Client: The target is a xylose isomerase-like TIM barrel domain-containing protein from a Planctomycetaceae bacterium.

Target sequence: MRIMVVMPTAATLPLIERKVAEYDIAVAVHNHGPGDKHFPTPGSAYDKIKNLDPRVGLCVDVGHTVRYGDDPYAAIEACADRVYDFHLKDVTSATAKGTTTILGRGVIDMPRLFRTLRKINYPGVLAFEYESEANDPLASVAESAGYARGILAGLDA

Starting minibinder: QHLVVVIPGKNKDTVSVFVVTRRGVHDFEVKKKDRSARIKADNLILEVIINDDGSVSVNLLKRTDN

Here is the predicted structure of the unmutated complex.
């Protein structure tokens, strides 16, 4: 099933529900953290979509969730039946001032996060988006990939 | 579970996508104006989607391993 990330308002959700049925696609409502007037957390979106067409789900952005002050592990478990996409990030602090950093250098308990995703049988890929222009992105990619592979190897052991 | 890393591409019109599997790392360059692309990494068929907000989604379409 193709999954498209969307940023609706509560008022536009009925239109989105019609579109998923019309095109037989899934959509994933993305949370944006502090300053998002509509869906700052996964739970806020979940409350609005949990009774809609099953093809309307969530894209959980763990970095925005942590920056908002929420518990990302509990949020993922509470919304488990609708987690269709996941934006993997690590952040420098659990506040609005937090910024994206290399996986493993931030404040997120990545082994616990990966265990949580396995617990809910998350079927998607773990997509890490690294957008800093100030750093050599290849070195950051290599460190993040190696760190994540190490966690996955440890969980498999 | 499979790790995918997305960074800005070699130029402003692309993104670079790295699919990390147990066998290695597969790299792809995807044009933003194409809006989507299908890529194959080992036994995985993935769809890379450039969302309207500029973020990138990666969908696992199927596995071809027998």
């Amino acid at each position: 099933m193709r999954i498209m990330v969307v940023m609706p308002t509560a008022a536009t959700l009925p239109l989105i529900e019609r579109k998923v049925a019309e095109y037989d696609i899934a959509v994933a409502v993305h949370n944006h953290g502090p300053g998002d007037k509509h869906f700052p957390t996964p739970g806020s979106a979940y409350d609005k979509i949990k009774n809609l067409d099953p093809r309307v789900g969530l894209c959980v952005d763990v970095g925005h969730t942590v920056r908002y002050g929420d518990d990302p592990y509990a949020a993922i478990e509470a919304c488990a039946d609708r987690v269709y996409d996941f934006h993997l990030k690590d952040v420098t602090s659990a506040t609005a001032k937090g910024t994206t950093t290399i996986l493993g250098r931030g404040v997120i308990d990545m082994p616990r996060l990966f265990r949580t995703l396995r617990k809910i049988n998350y079927p998607g890929v773990l997509a890490f988006e690294y957008e800093s222009e100030a750093n050599d992105p290849l070195a950051s990619v290599a460190e993040s990939a190696g760190y994540a592979r190490g966690i996955l190897a440890g969980l498999d052991a | 579970q499979h790790l995918v890393v997305v960074i800005p591409g070699k130029n402003k019109d692309t993104v670079s996508v790295f699919v990390v599997t147990r066998r290695g790392v597969h790299d792809f360059e995807v044009k933003k104006k194409d809006r989507s692309a299908r890529i194959k990494a080992d036994n995985l068929i993935l769809e890379v989607i450039i969302n309207d907000d500029g973020s990138v989604s990666v969908n696992l379409l199927k596995r071809t391993d027998n």

Consultant: All structures and binding changes here are computed predictions, not lab measurements.

Client: The first round makes binder edits Val4Ala and Asn59Phe. Val4 touches target Val125 and pairs backbones with Leu126 and Phe128; Asn59 contacts and hydrogen-bonds to target Ile3. My budget covers only improvements. Does this qualify?

Consultant: It qualifies; predicted binding goes up, making this the running best. Ala4 keeps the backbone pairing, while Phe59 rests against target Ile3 and Asp85. A broader nonpolar contact may outweigh the lost hydrogen bond, though either edit could be responsible.

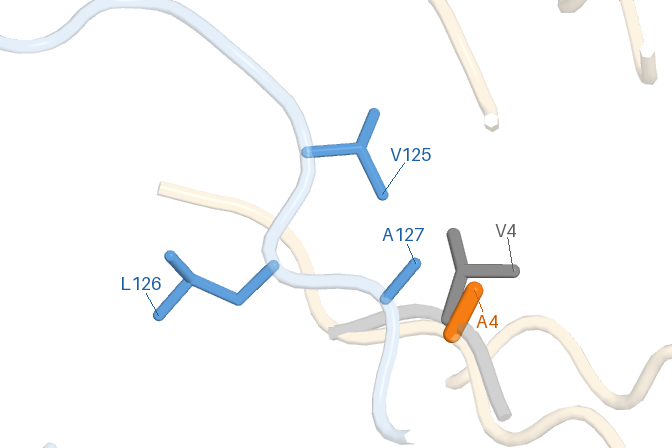
Val4Ala near target Val125, Leu126 and Ala127, with the old side chain gray, the new one orange and target residues blue. Each close-up shows one of several predicted models, with close polar atoms joined by dashes; a bond that most other predictions lack is treated as absent in the text.

Client: Do Gln1Met, Val5Ala and Val6Ile make a better binder? Gln1 only grazes the target. Val5 touches target Phe128 and Val141; Val6 touches Glu129 and pairs backbones with Phe128 and Tyr130.

Consultant: Yes, by prediction, and all three carry forward. Met1 settles against target Leu117, Arg118, Tyr122 and Leu126, while Ala5 and Ile6 keep their partners. Methionine plausibly suits this largely nonpolar patch, but the edits aren't separated.

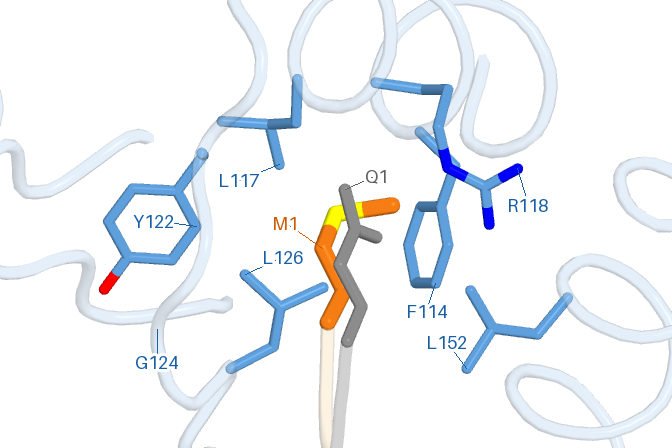
Gln1Met near target Leu117, Arg118, Tyr122 and Leu126.

Client: Do Leu3Met and Ala5Phe weaken the interaction? Leu3 touches target Leu126, Ala148, Arg149 and Leu152; Ala5 touches Phe128 and Val141.

Consultant: No, the modelled interaction tightens, and both are kept. Met3 loses target Arg149, whereas Phe5 adds Ser144 and Ala145. The ring probably fills space between the target's strand and helix that alanine leaves empty.

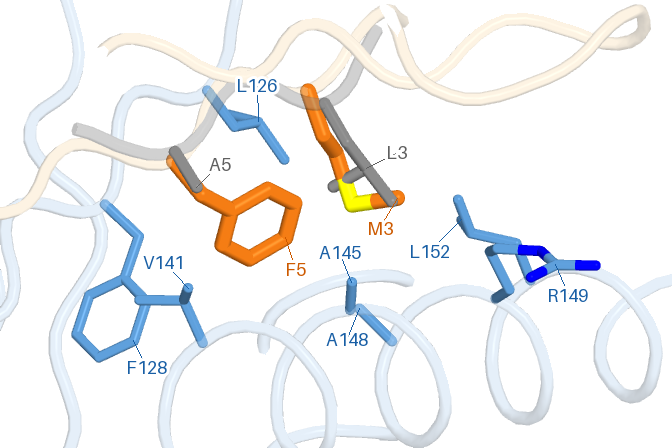
Leu3Met and Ala5Phe near target Leu126, Phe128, Val141 and Ala148.

Client: Are Met1Gln, Ile6Val and Phe59His likely to hurt? Met1 touches target Leu117, Arg118 and Leu126; Ile6, Ala127 and Glu129; Phe59, Ile3 and Asp85.

Consultant: Yes, they are predicted to hurt binding, so they are dropped. Gln1 barely reaches the target, and Val6 loses target Ala127. His59 gains a hydrogen bond to target Asp85, which apparently cannot offset the reduced nonpolar contact.

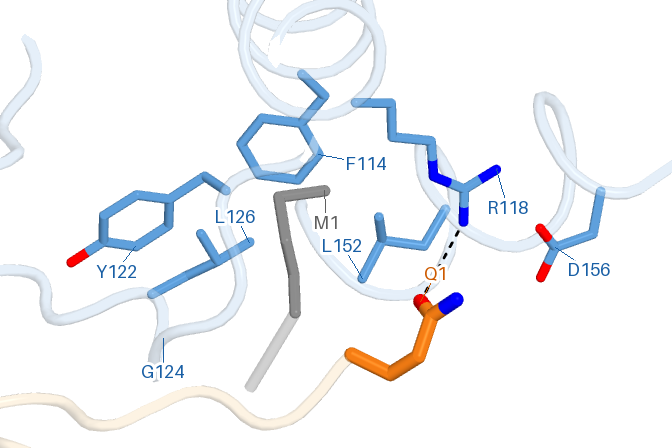
Met1Gln near target Phe114, Arg118, Leu126 and Leu152.

Client: Is the Ala4Lys and Phe59Tyr variant expected to bind less well than the running best? Ala4 pairs backbones with target Leu126 and Phe128; Phe59 touches Ile3 and Asp85.

Consultant: Yes, far weaker binding is predicted, and both edits are rejected. No reliable bound arrangement emerges, so contacts can't explain it. A long, charged lysine might disrupt the strand pairing, but the tyrosine could also contribute.

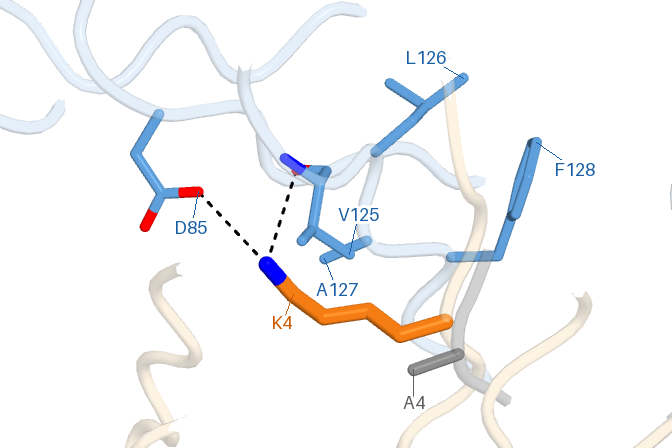
Ala4Lys near target Asp85, Val125, Leu126 and Phe128.

Client: Do His2Thr, Glu47Asp and Asp53Gln earn a place in my budget? His2 pairs backbones with target Leu126, Glu47 forms a salt bridge with Arg2, and Asp53 touches Met7 and hydrogen-bonds to His30 and His32.

Consultant: They don't; predicted binding is flat, so the running best stands. Thr2 keeps the pairing and adds target Val125, but the salt bridge and both histidine bonds disappear. Those polar links may matter little, or the gain may mask their loss.

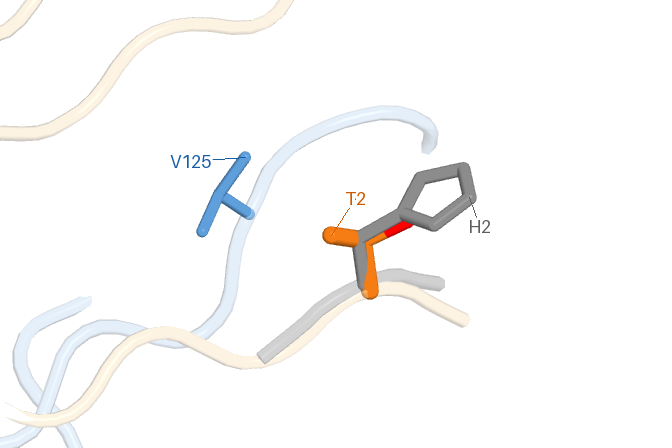
His2Thr beside target Val125.

Client: Do Ala4Val and Ser57Trp improve the binder? Ala4 contributes only backbone bonds, and Ser57 hydrogen-bonds to target Asp85 and His87.

Consultant: No, they give a worse one by prediction, and neither stays. Val4 regains target Val125, while Trp57 trades both hydrogen bonds for contact with target Val5. Added bulk may shift the fit, since binder Ile6 and Ile7 each lose a partner despite gains elsewhere.

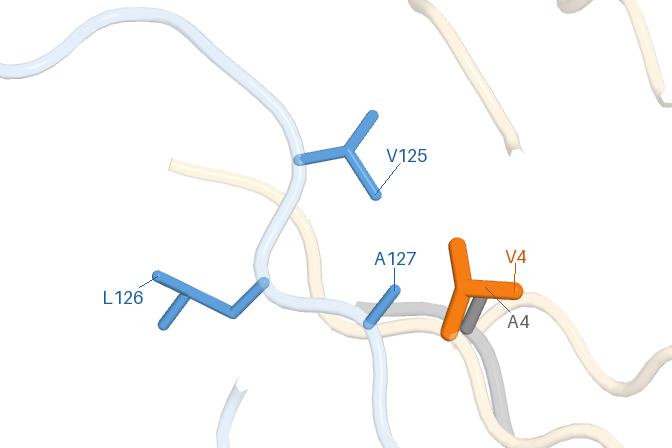
Ala4Val near target Val125, Leu126 and Ala127.

Client: Do Met3Leu and Ile6Val weaken the interaction? Met3 touches target Leu126, Ala148 and Leu152; Ile6 touches Ala127 and Glu129.

Consultant: No, the computed interaction is essentially unaffected, and the running best is unchanged. Leu3 adds target Phe114, while the shorter Val6 loses Ala127. The two effects could be cancelling.

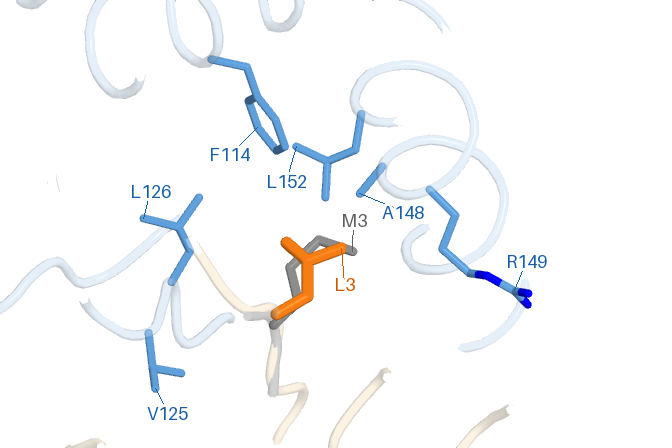
Met3Leu near target Phe114, Leu126, Ala148 and Leu152.

Client: Is Met3Leu alone likely to hurt, starting from those same Met3 contacts?

Consultant: No, it is actually predicted to help, and it becomes the running best. Leu3 again reaches target Phe114, so its branched shape seems to fit this hydrophobic pocket better. Comparison with the previous round also suggests that valine at binder position 6 carries a cost.

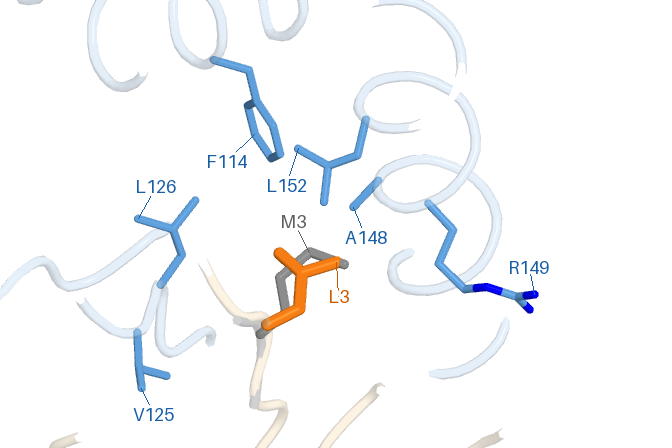
Met3Leu beside target Phe114, Leu126, Ala148 and Leu152.

Client: Is weaker binding expected from Met1Gln, Leu3Met and Asn11Ser? Met1 touches target Leu117, Arg118 and Tyr122; Leu3 occupies the Phe114 pocket; Asn11 has no lasting target contact.

Consultant: Yes, much weaker binding is expected, so all are discarded. Gln1 only skims its patch, Met3 loses target Leu126, and Ser11 stays free. Binder His2 also loses a backbone bond to target Gly124, suggesting that the strand's end loosens.

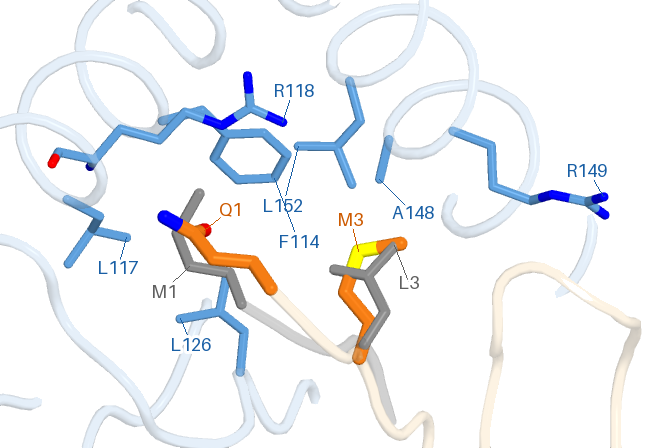
Leu3Met and Met1Gln near target Phe114, Leu117, Arg118 and Leu126.

Client: Do Met1Leu and Phe5Gln qualify for my budget? Met1 lies on target Leu117, Arg118 and Tyr122; Phe5 on Phe128, Val141, Ser144 and Ala145.

Consultant: They don't; predicted binding falls sharply. Leu1 exchanges target Tyr122 for Phe114 and Leu152, Gln5 loses Ser144 and Ala145, and binder His2 again lets go of target Gly124. A polar amide in the ring's mostly nonpolar site is a plausible cause, though leucine may share the blame.

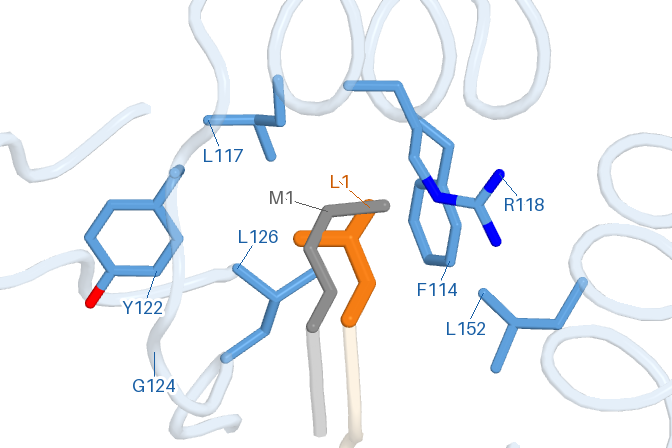
Met1Leu near target Phe114, Leu117, Tyr122 and Leu152.

Client: Do Met1Gln, Asp27Arg and Glu47Asp make a better binder? Met1 has those same partners, Asp27 has no persistent target contact, and Glu47 pairs with target Arg2.

Consultant: No, the prediction is a worse one, so we set it aside. Gln1 keeps only target Leu117, Arg27 finds no partner, and the shorter Asp47 loses the salt bridge. Since Glu47Asp appeared earlier without a net penalty, glutamine is the likelier cause.

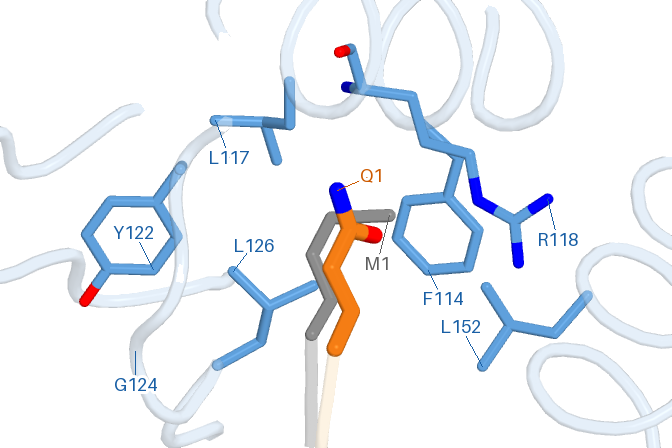
Met1Gln near target Leu117, Arg118 and Tyr122.

Client: Does Asn51Trp weaken the interaction? Asn51 sits against target Val5.

Consultant: Yes, it greatly weakens the modelled interaction and is rejected. Trp51 touches target Met4 and Val5, but nearby binder Asp53 loses target Met7 and its hydrogen bond to His30. The large ring probably displaces that loop.

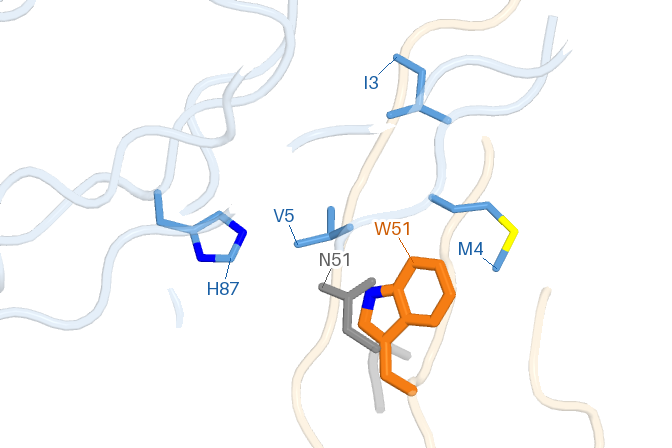
Asn51Trp near target Ile3, Met4, Val5 and His87.

Client: Are Leu3Met and Asn11Ser likely to hurt? Leu3 touches target Phe114, Leu126, Ala148 and Leu152, while Asn11 has no regular partner.

Consultant: Yes, they hurt predicted binding, and neither is kept. Met3 loses target Phe114 and Ser11 remains unengaged, consistent with the preference for leucine. The predicted drop is larger when Met1Gln accompanies this pair, which supports methionine at position 1.

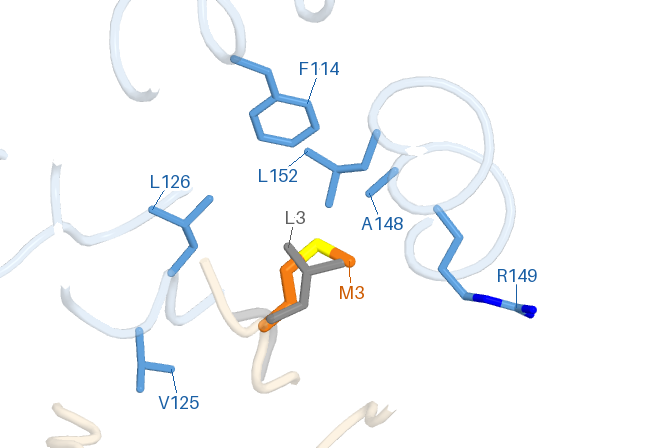
Leu3Met near target Phe114, Leu126, Ala148 and Leu152.

Client: Would weaker binding be expected with Ile6Val and Phe59Asn? Ile6 touches target Ala127 and Glu129; Phe59 touches Ile3 and Asp85.

Consultant: Yes, far weaker binding is predicted, so the running best stays. Val6 loses target Ala127, and Asn59 offers only a hydrogen bond to the backbone of target Ile3. Valine's earlier cost looked smaller, so losing the aromatic ring probably matters substantially.

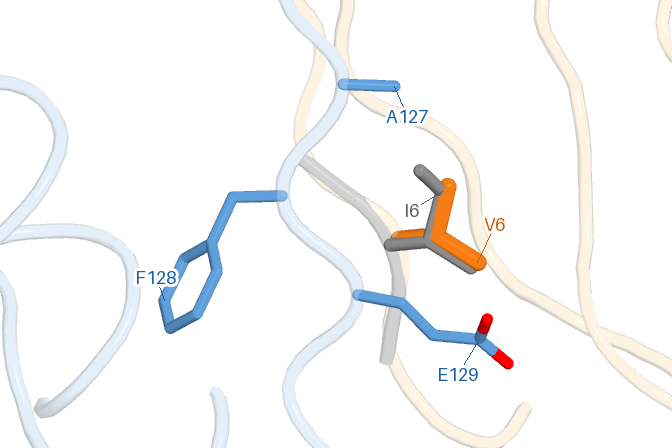
Ile6Val near target Ala127, Phe128 and Glu129.

Client: Does Ile7Ala merit my budget? Ile7 nestles against target Pro137, Leu138 and Val141.

Consultant: It doesn't; predicted binding goes down steeply. Ala7 hardly reaches target Tyr130, Pro137 and Val141. A methyl group seems too small to cover this hydrophobic patch, and here the loss traces to a single edit.

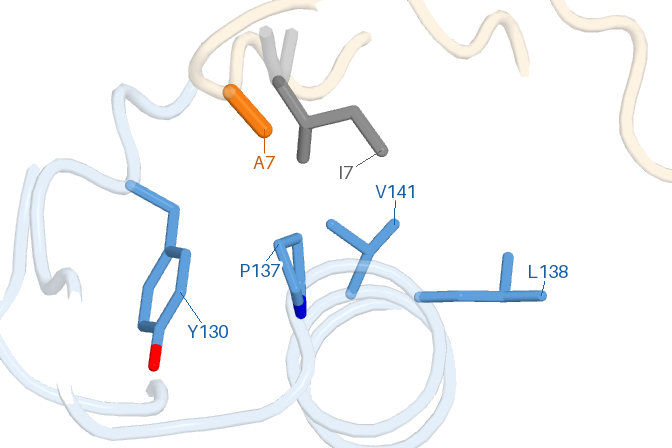
Ile7Ala near target Tyr130, Pro137, Leu138 and Val141.

Client: Does Lys33Arg improve the binder? Lys33 sits in a loop with no sustained target contact.

Consultant: No, it's predicted to be no different, so lysine stays. Arg33 also finds no partner, as one might expect when exchanging positive side chains away from the interface.

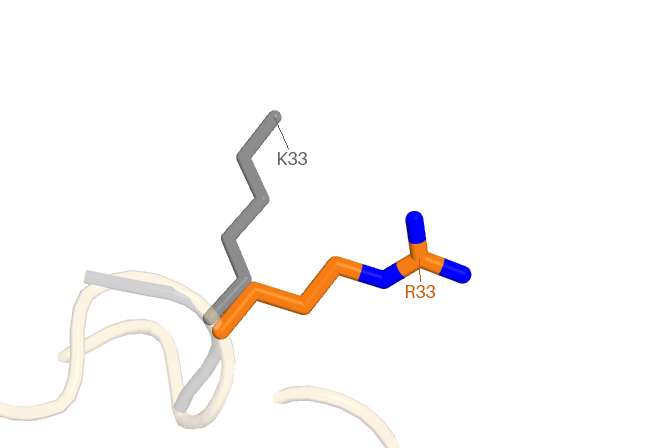
Lys33Arg, with no target residue close enough to be drawn.

Client: Do Val58Ala, Phe59Arg and Leu60Phe weaken the interaction? Val58 touches target Val125, Phe59 touches Ile3 and Asp85, and Leu60 brushes Pro123 and Val125.

Consultant: Yes, the predicted interaction weakens greatly, and all are dropped. Ala58 still meets target Val125, and Phe60 remains peripheral. Arg59 touches target Ile3 and hydrogen-bonds to the backbone of target Met1, but forms no salt bridge with Asp85. Losing Phe59 may again be costly, though it isn't isolated.

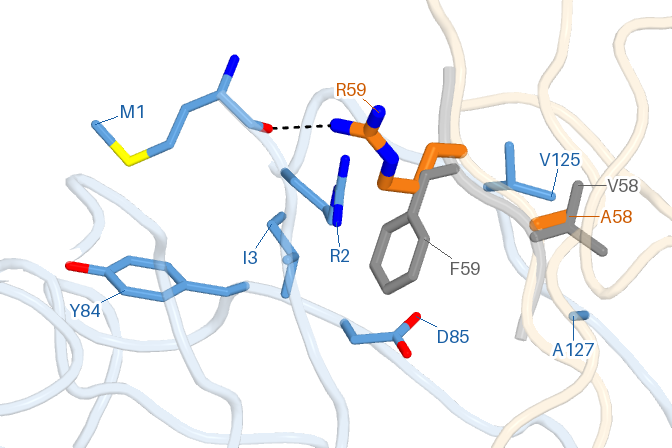
Phe59Arg and Val58Ala near target Met1, Ile3, Asp85 and Val125.

Client: Which design comes out on top?

Consultant: The one from round nine, predicted to bind far better than the start, with a confidently modelled interface. It carries Gln1Met, Val4Ala, Val5Phe, Val6Ile and Asn59Phe, with the original Leu3 restored.

Final sequence: MHLAFIIPGKNKDTVSVFVVTRRGVHDFEVKKKDRSARIKADNLILEVIINDDGSVSVFLLKRTDN

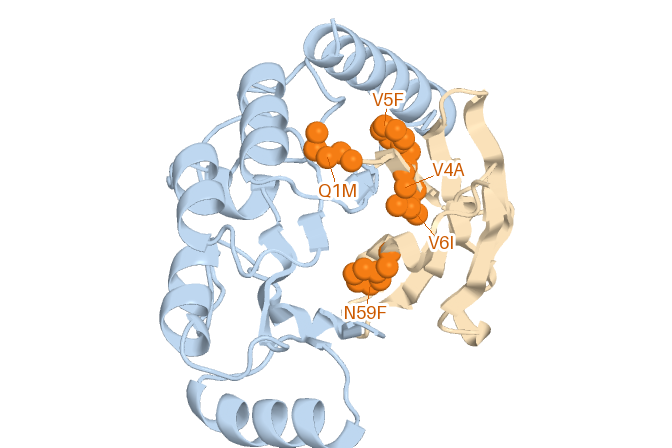
The whole final complex, with the target pale blue, the binder pale orange and side chains that differ from the start as orange spheres.

Client: What does this target want from a binder?

Consultant: The predictions favor a strand whose positions 2, 4 and 6 pair backbones with the target from Gly124 to Tyr130. The alternating side chains should be hydrophobic: Met1 against target Leu117, Arg118 and Tyr122, Leu3 reaching Phe114, Phe5 between Phe128 and the helix, and Ile7 covering Pro137, Leu138 and Val141. Isoleucine seems preferable to valine at binder position 6, and a small alanine suits position 4.

On the neighboring surface, they favor binder Phe59 over target Ile3 and Asp85, with compact polar residues at positions 51 and 57. The clearest changes to avoid are shrinking Ile7, putting tryptophan at 51, and using glutamine at 1 or methionine at 3. Glutamine at 5, lysine at 4, tryptophan at 57 and more polar replacements for Phe59 also look unfavorable, though they appear only alongside other edits.